Scientist: Our starting design is a nanobody against a NigD-like C-terminal beta sandwich domain-containing protein from Bacteroidales.

The target sequence is MKSSSFFYKTLITATAIISSIGLQSCLDDDDNNNYYYNRYPKALVTVKSSIDETFFLQLDDSTTLLPVNLSASPYGDKEVRALVNYEEVDKPSGIYNKAIQINWIDSILTKSIAPDLGDDNDKVYGTDPVEIVKDWVTIAEDGYLTLRFRTLWGGNRKPHFVNLLLGQDPENPYEVEFRHHAYGDIYGEKADALVAFKLDGLPDTKGKTVKLKLKWQSFNGEKSVEFDYCTRRSVNPQSSAITTVRSNFKMK

The nanobody sequence is DVQLVESGGGLVQAGGSLRVSCAASGRTFSTYHMGWFRQAPGKEREFVAAIGSGIGGTYYADSVKGRFTISRDSAKNTVYLQMNSLKPEDTAVYYCAAAEGWIIGSGYKYFWGDYWGQGTQVTVSS

Folding the sequences together gives this model.
């Protein structure tokens, strides 16, 4: 079987070429677009302003990031969830955990819990099927429920609306329902989108972690999932809890 | 709600340059991804360029890359499309669009469903 050794080396060369082709498609370095270098987000954050109007990013429940390459939020006084690509820099961060340089930041659709319209909920918010994608951006944190969802998309001019409603179960005040209105756009290609919902309409958990139950109409019937949830506290990053934050920050 | 008003269209000779502008109303401009689309007679509307909401990247259709530049001025709530080295095939109605939604996966397009301008005519004579 001497040809198997030659064939194996030829196959390895062909595999390396295929792997190089795949890597080349991911390494498009268009200077005007900076497309592949800066395409992927590093984190999901909340864009916040402190009392003194300082622009900062909330990375998680304990970690705050101070951008050094922006003097003001690109979103003004609006608090939003955003995807960000950034680098840590060796510069002062003051009361914040890390100083960073933002390579790009791009907001995601950020909404409040929708008003209850009673009998009109189905008409206004829809009952169209949708999938919730289990992903690192599908998370309950910092007083938001952020979702990656999947549906069929027929084109750019066809609206899809998504909303979060409070549940109707009196025994579970931490139940919410994700609603999708496709407006008849029920054919096309599968695509994913992002949305964040501010959870300030839920009862105060009073420092306790509860189970937030999310339900939705899937293409395969009604589904639900639970998240650990705690009411966001108005924690000023200038607080005196520095030791605890420093410990958690170093372990990340 | 966002209202979008395009301006700056007109007649230009091939090889020439033109800048179209899109003025957006309200503070919600800062959270919108902005884009330009165009539609020639008898053809479907096609993507031209997009710019992200924050310090966002810029994105171009292959047919205009290197010739067109999208930019935004957040203080003026305005997005621009600078079009250089114009060709007769660039003749179209140019539409401004705004989106808040992300689409992930095979498309690097924003979700363009909610807000469109009325369009501005660009005509490139040979």
């Amino acid at each position: 079987m001497k040809s198997s050794s030659f064939f194996y080396k030829t196959l390895i060369t062909a595999t390396a070429i295929i792997s190089s082709i795949g890597l080349q498609s991911c390494l498009d370095d268009d200077d005007n677009n900076n497309y592949y270098y800066n395409r992927y987000p590093k984190a999901l954050v909340t864009v916040k302003s402190s009392i003194d109007e300082t622009f900062f990013l909330q990375l998680d429940d304990s970690t705050t990031l101070l951008p050094v390459n922006l003097s003001a939020s690109p979103y003004g006084d609006k608090e939003v969830r955003a995807l960000v690509n950034y680098e840590e820099v060796d510069k002062p961060s003051g009361i914040y955990n890390k100083a960073i340089q933002i390579n790009w930041i791009d907001s995601i659709l950020t909404k409040s819990i929708a008003p209850d319209l009673g009998d009109d909920n189905d008409k206004v918010y829809g009952t169209d099927p949708v999938e919730i994608v289990k992903d690192w951006v599908t998370i309950a944190e910092d007083g938001y429920l952020t979702l990656r969802f999947r549906t069929l998309w027929g084109g750019n001019r066809k609206p899809h609306f998504v909303n979060l409603l409070l549940g109707q179960d009196p025994e579970n005040p931490y139940e919410v329902e994700f609603r999708h209105h496709a407006y008849g756009d029920i054919y096309g290609e599968k695509a994913d989108a992002l949305v964040a919902f501010k959870l300030d309409g839920l009862p105060d958990t009073k420092g306790k972690t509860v189970k937030l139950k999310l339900k939705w109409q899937s293409f395969n019937g009604e589904k639900s999932v639970e998240f650990d949830y705690c009411t966001r506290r108005s924690v000023n990053p200038q607080s005196s809890a520095i030791t605890t934050v420093r410990s958690n920050f170093k372990m990340k | 709600d966002v209202q979008l008003v395009e301006s700056g269209g007109g007649l230009v000779q091939a090889g020439g340059s033109l800048r179209v502008s899109c003025a957006a109303s309200g503070r919600t401009f800062s959270t919108y991804h902005m884009g330009w689309f165009r539609q020639a007679p008898g053809k479907e509307r096609e993507f031209v360029a997009a710019i992200g909401s924050g310090i966002g990247g810029t994105y171009y259709a292959d047919s205009v890359k290197g010739r067109f530049t999208i930019s935004r001025d957040s203080a003026k709530n305005t997005v621009y499309l600078q079009m250089n080295s114009l060709k007769p095939e660039d003749t179209a109605v140019y539409y401004c669009a705004a989106a808040e939604g992300w689409i992930i996966g095979s498309g690097y397009k924003y979700f363009w469903g909610d807000y469109w301008g009325q369009g501005t005519q660009v005509t490139v004579s040979s």

Numbering runs sequentially along each chain, with no antibody scheme. How does it sit?

Colleague: The structures and outcomes here are all computed, with the interface judged from predictions rather than measurements. The nanobody's His33 in CDR1, Ser53 in CDR2 and Tyr110 in CDR3 hydrogen bond to the target's Asp106. Its Ile55 and Ile104 pair backbones with the target's Ile105 and Asp192, respectively, while its Trp102 lies against the target's Leu83, Trp104, Asp106, Ile108 and Leu194. This design is our first reference.

Scientist: What happens with Trp102 to Tyr, Phe111 to Glu and Trp112 to Phe, all in CDR3?

Colleague: Predicted binding is about the same, so the reference stays. Tyr102 keeps the target's Leu83, Asp106 and Ile108 but lets go of Trp104 and Leu194. Glu111 only grazes the target's Pro159, where Phe111 also meets Trp153 and His160, and Phe112 finds the target's Tyr35. Gains and losses may be cancelling.

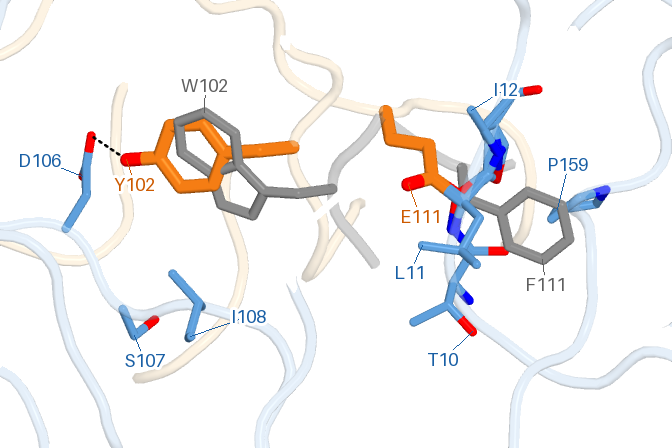
Trp102 to Tyr and Phe111 to Glu near the target's Asp106, Ile108 and Pro159, with old side chains gray, new ones orange and target residues blue. Here and below, any dashes link polar atoms that lie close in one sampled model; the text goes by what most predictions agree on, which may be fewer bonds.

Scientist: And Gly52 to Ala, in CDR2?

Colleague: The modelled interface deteriorates sharply, with no reliable placement for the nanobody. Gly52 sits just at the edge of the target's Asp106. Perhaps even a methyl group crowds that spot, or the loop needs a backbone shape that glycine adopts more easily.

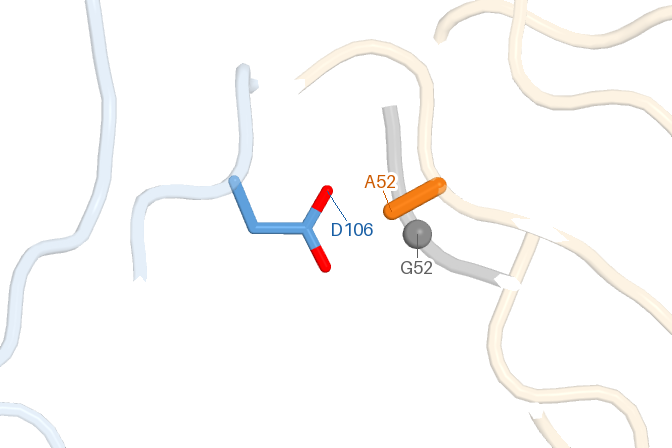
Gly52 to Ala beside the target's Asp106.

Scientist: What about Trp102 to Tyr alone?

Colleague: Predicted affinity increases, and this candidate becomes the reference. The smaller ring gives up the target's Trp104 and a hydrogen bond to the Ser107 backbone, but keeps Leu83, Asp106, Ile108 and Leu194. Tyr102 also gains a backbone hydrogen bond with that Leu194. The nanobody resettles and loses some hydrogen bonds elsewhere, so the benefit may come from how the loop seats against this largely hydrophobic patch.

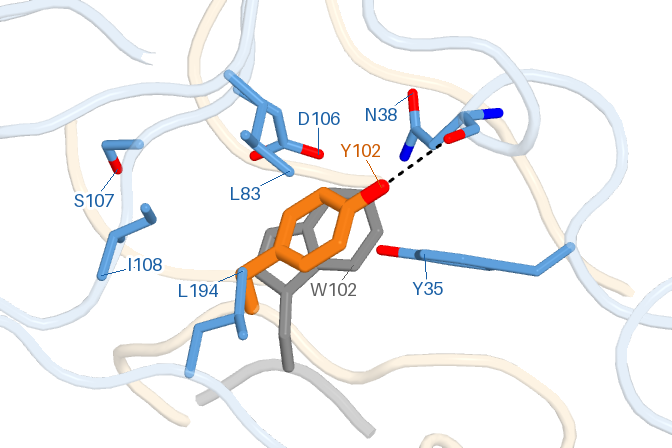
Trp102 to Tyr among the target's Leu83, Asp106, Ile108 and Leu194.

Scientist: Staying in CDR3, how do Glu100 to Pro, Tyr102 to Asp and Ile103 to Leu fare?

Colleague: The candidate is predicted to bind far worse, and its position is uncertain. In the reference, Glu100 rests on the target's Leu109, and Ile103 hardly reaches the target. Asp102 would replace a ring with a negative charge among hydrophobic residues and near the target's Asp106. That is a plausible cause, though proline could also distort the loop.

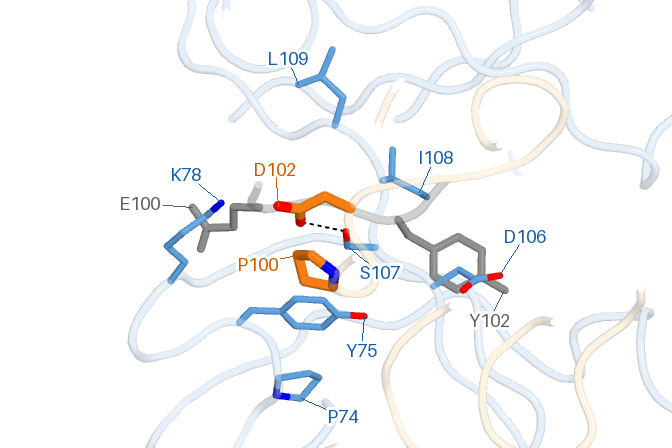
Tyr102 to Asp and Glu100 to Pro near the target's Asp106, Ile108 and Leu109.

Scientist: Take Ser53 to His and Gly54 to Arg in CDR2, with Ile103 to Leu and Gly105 to Asp in CDR3.

Colleague: Predicted binding is much weaker, again without a trustworthy complex. The reference's Ser53 hydrogen bonds to the target's Asp106 and Ser107, and its Gly54 skims Pro74, Tyr75 and Ile105. Larger side chains may not fit this turn, but the CDR3 swaps cannot be ruled out.

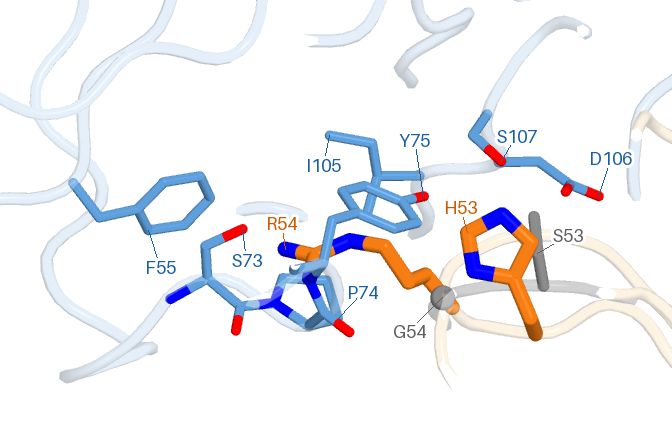
Ser53 to His and Gly54 to Arg, laid onto the reference pose near the target's Pro74, Tyr75, Asp106 and Ser107.

Scientist: What does Phe111 to Ile do by itself?

Colleague: Predicted affinity decreases. Phe111 has no consistent partner in this reference, and Ile111 only brushes the target's Trp153 and Ala193. As the nanobody moves, its Thr31 leaves the target's Tyr75, while hydrogen bonds form to Tyr75 and Ser107. These contacts don't explain the decline.

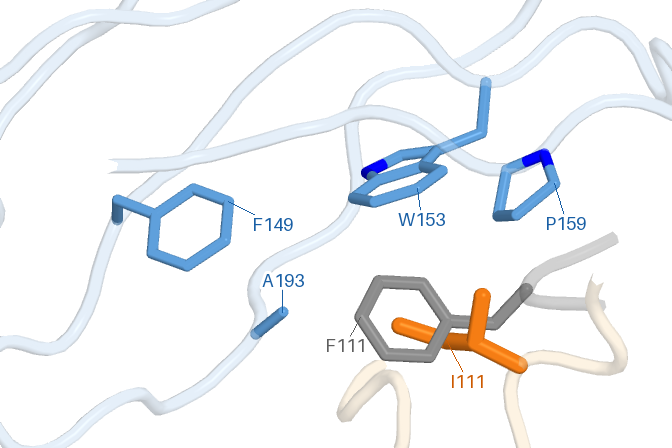
Phe111 to Ile near the target's Trp153, Pro159 and Ala193.

Scientist: Suppose we combine Ser53 to Tyr with Gly101 to Trp, Ile103 to Phe and Gly113 to Leu.

Colleague: The modelled interface deteriorates badly, and no dependable arrangement emerges. Every swap adds bulk. Tyr53 is unlikely to reproduce serine's close hydrogen bonds, and Trp101 replaces a glycine bordering the target's Ser107 and Leu109. Crowding seems likely, though no single swap can be blamed.

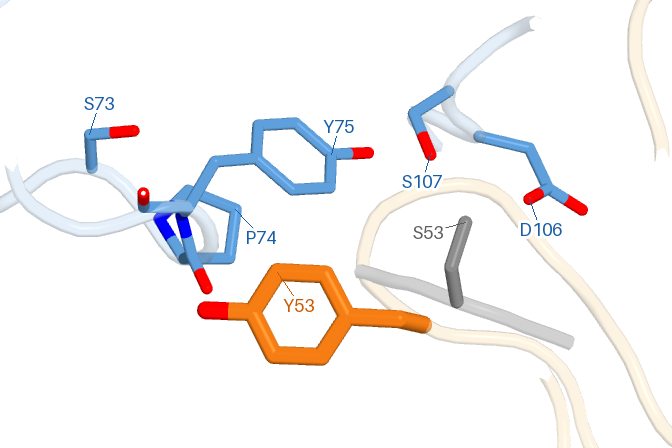
Ser53 to Tyr, laid onto the reference pose near the target's Tyr75, Asp106 and Ser107.

Scientist: How about Ser30 to Asn in CDR1, Gly54 to Ser in CDR2 and Ser106 to Leu in CDR3?

Colleague: This candidate is predicted to bind much worse. Asn30 hydrogen bonds to the target's Pro74 backbone and leans on Tyr75, and Ser54 presses against Pro74, where the old residues make only glancing contact. Leu106 stays peripheral. The added contacts don't account for the drop, but losing Gly54 might strain the turn.

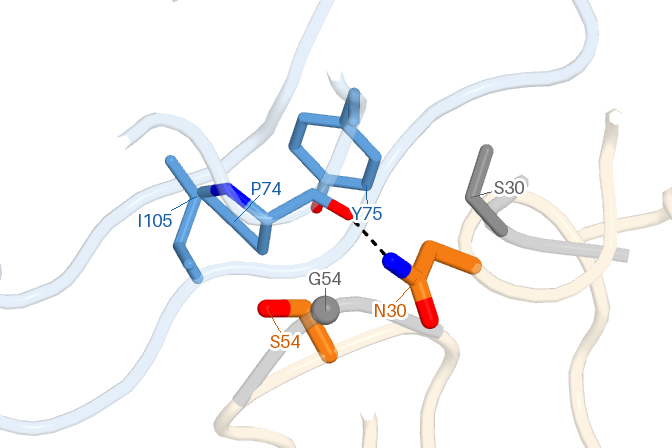
Ser30 to Asn and Gly54 to Ser beside the target's Pro74, Tyr75 and Ile105.

Scientist: What comes of Gly57 to Pro in CDR2, plus Phe111 to Ile, Trp112 to Phe and Gly113 to Tyr?

Colleague: The modelled interface improves, and all these swaps carry into a new reference. Pro57 lies against the target's Trp104 and Asp106, which the glycine misses, and may stiffen CDR2. Phe112 settles against the target's Arg157, Lys158 and Pro159, a stretch the tryptophan only skirts. The nanobody's Ile103 also reaches the target's Trp153, while Ile111 and Tyr113 have no lasting partners. Since Ile111 alone is unfavorable, either the other swaps outweigh it or its effect depends on them.

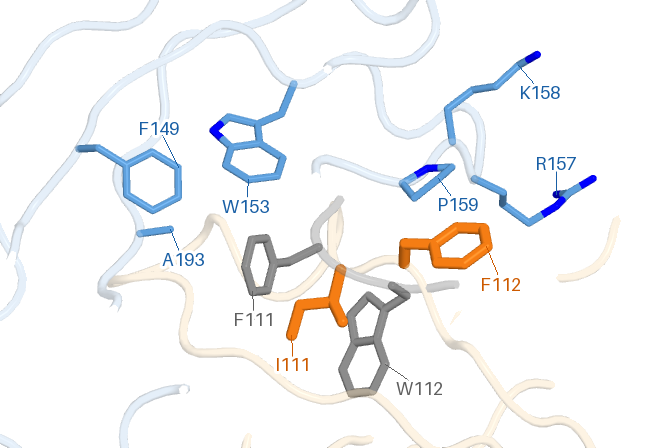
Trp112 to Phe and Phe111 to Ile near the target's Trp153, Arg157, Lys158 and Pro159.

Scientist: From there, consider His33 to Lys, Pro57 to Ile, Tyr102 to Trp and Phe112 to Asn.

Colleague: Predicted affinity is essentially unchanged, so we keep the reference. Lys33 turns a hydrogen bond with the target's Asp106 into a salt bridge, and Ile57 keeps proline's partners. However, Trp102 sits loosely, without the backbone bond to the target's Leu194, and Asn112 retains only Arg157. The charge pairing may offset the poorer packing.

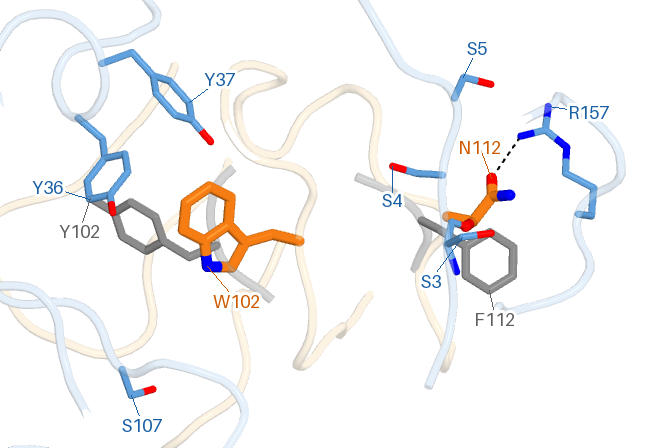
Phe112 to Asn and Tyr102 to Trp, with the old binder laid onto the new pose, near the target's Tyr36, Tyr37, Ser107 and Arg157.

Scientist: And Gly107 to Tyr, in CDR3?

Colleague: Predicted binding holds about level, and the swap is not kept. The glycine has no stable partner, and the tyrosine just grazes the target's Ser20. The ring seems to be tolerated with little to grip.

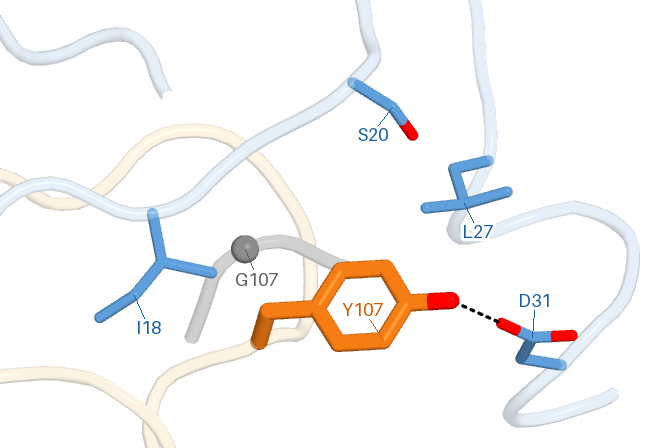
Gly107 to Tyr, with the old binder laid onto the new pose, near the target's Ile18 and Ser20.

Scientist: What about Ser53 to Gln and Thr58 to Leu in CDR2, with Gly105 to Gln in CDR3?

Colleague: Predicted affinity decreases steeply. Gln53 still hydrogen bonds to the target's Ser107, but loses serine's bonds to Asp106 and Tyr75. Leu58 reaches the target's Tyr36 and Gln105 its Leu194, while the nanobody's Ser30 and Glu100 lose their partners. The longer side chain at 53 may disrupt more than the new contacts repay.

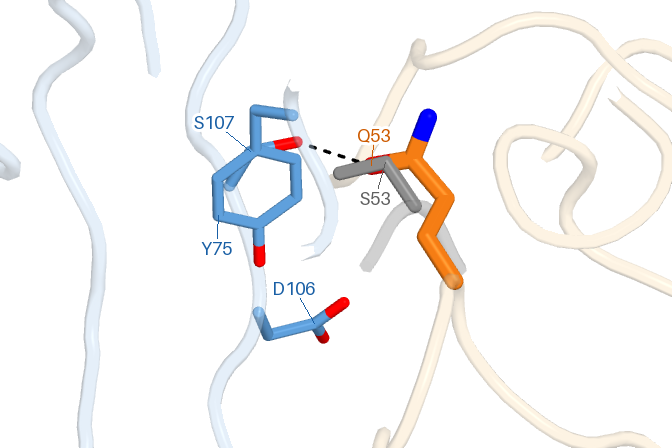
Ser53 to Gln beside the target's Tyr75, Asp106 and Ser107.

Scientist: How does Tyr110 to Arg, in CDR3, compare?

Colleague: The modelled interface is about as good as before, so the reference stands. Tyr110 now lies along the target's Trp153, Gly155 and Glu189, hydrogen bonding to the last. Arg110 exchanges all that for a salt bridge with the same glutamate, apparently an even trade.

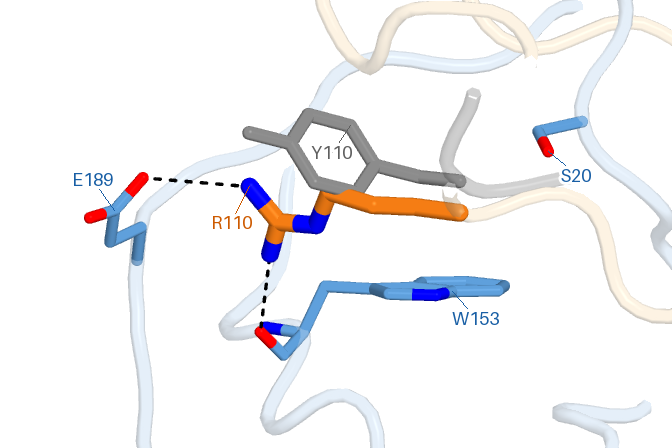
Tyr110 to Arg, with the old binder laid onto the new pose, near the target's Trp153 and Glu189.

Scientist: What if Ala99 to Gln, Ser106 to Gly and Gly107 to Tyr come together in CDR3?

Colleague: Predicted binding is stronger, making this the reference. Tyr107 now hydrogen bonds to the target's Asp106. The nanobody's Lys109 gains a salt bridge with the target's Glu189, and its Tyr102 regains Ile108, though its Phe112 leaves Arg157 and Lys158. Positions 99 and 106 have no regular target contact before or after. As Tyr107 alone makes little difference, these swaps may reshape the loop so that it can reach the aspartate.

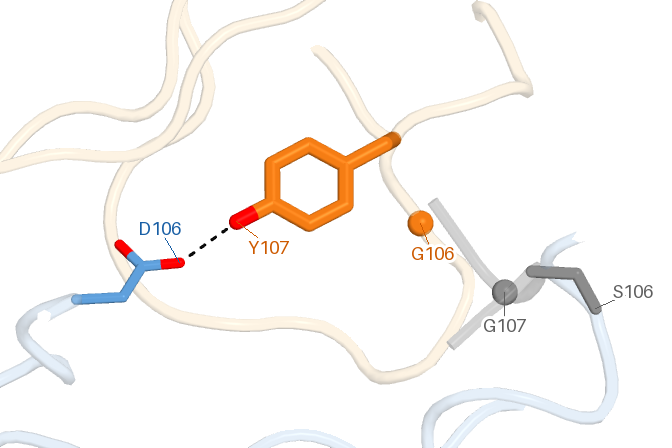
Gly107 to Tyr and Ser106 to Gly, with the old binder laid onto the new pose, near the target's Asp106.

Scientist: And Thr28 to Glu in CDR1, with Ser53 to Lys, Gly54 to Arg and Phe112 to Ala?

Colleague: The modelled interface deteriorates greatly. Glu28 forms a salt bridge with the target's Lys78, and Arg54 bonds to its Pro74 backbone. But Lys53 lacks serine's side-chain hydrogen bonds, and Ala112 loses the target's Trp153 and Ala191, which Phe112 covers in this reference. Those losses probably outweigh the additions.

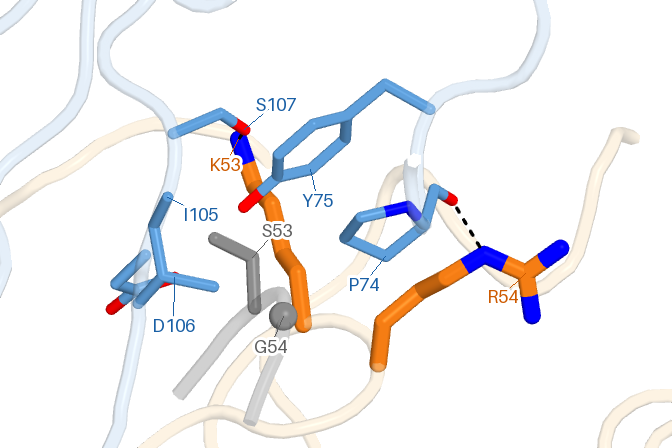
Ser53 to Lys and Gly54 to Arg near the target's Pro74, Tyr75, Asp106 and Ser107.

Scientist: Which design is best overall?

Colleague: The current reference, which is predicted to bind far better than the start, with a confidently modelled interface. It carries Pro57, Gln99, Tyr102, Gly106, Tyr107, Ile111, Phe112 and Tyr113.

Its sequence is DVQLVESGGGLVQAGGSLRVSCAASGRTFSTYHMGWFRQAPGKEREFVAAIGSGIGPTYYADSVKGRFTISRDSAKNTVYLQMNSLKPEDTAVYYCAAQEGYIIGGYYKYIFYDYWGQGTQVTVSS

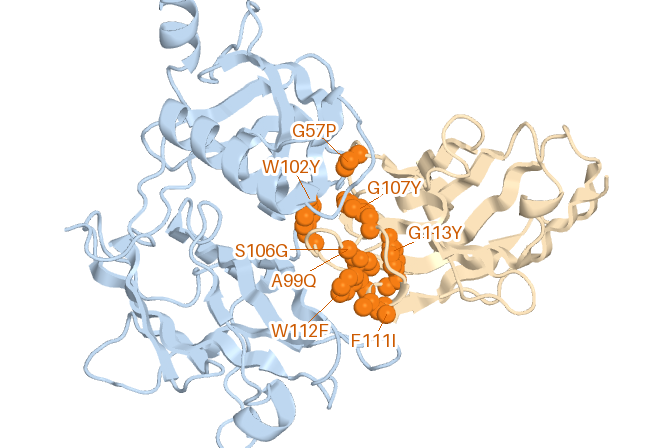
The whole final complex, with the target pale blue, the binder pale orange and side chains that differ from the start as orange spheres.

Scientist: So what does this target want from a binder?

Colleague: The predictions favor hydrogen bond donors around the target's Asp106, supplied by the nanobody's His33, Ser53 and Tyr107. They favor an aromatic at 102, preferably tyrosine, against the target's Leu83, Ile108 and Leu194, with the nanobody's Ile55 and Ile104 maintaining their backbone pairing. The best model also has nonpolar side chains at 57, against the target's Trp104, and at 103 and 112, against its Trp153, plus a positive charge at 109 facing its Glu189. Most of these features are never tested alone.

Above all, the predictions favor a compact CDR2 turn of Gly52, Ser53 and Gly54. Every candidate that enlarges one of them is predicted to bind far worse, although only Gly52 is swapped in isolation. Avoid bulk there, be wary of a negative charge at 102, and don't expect an outlying salt bridge to make up for disturbing that center.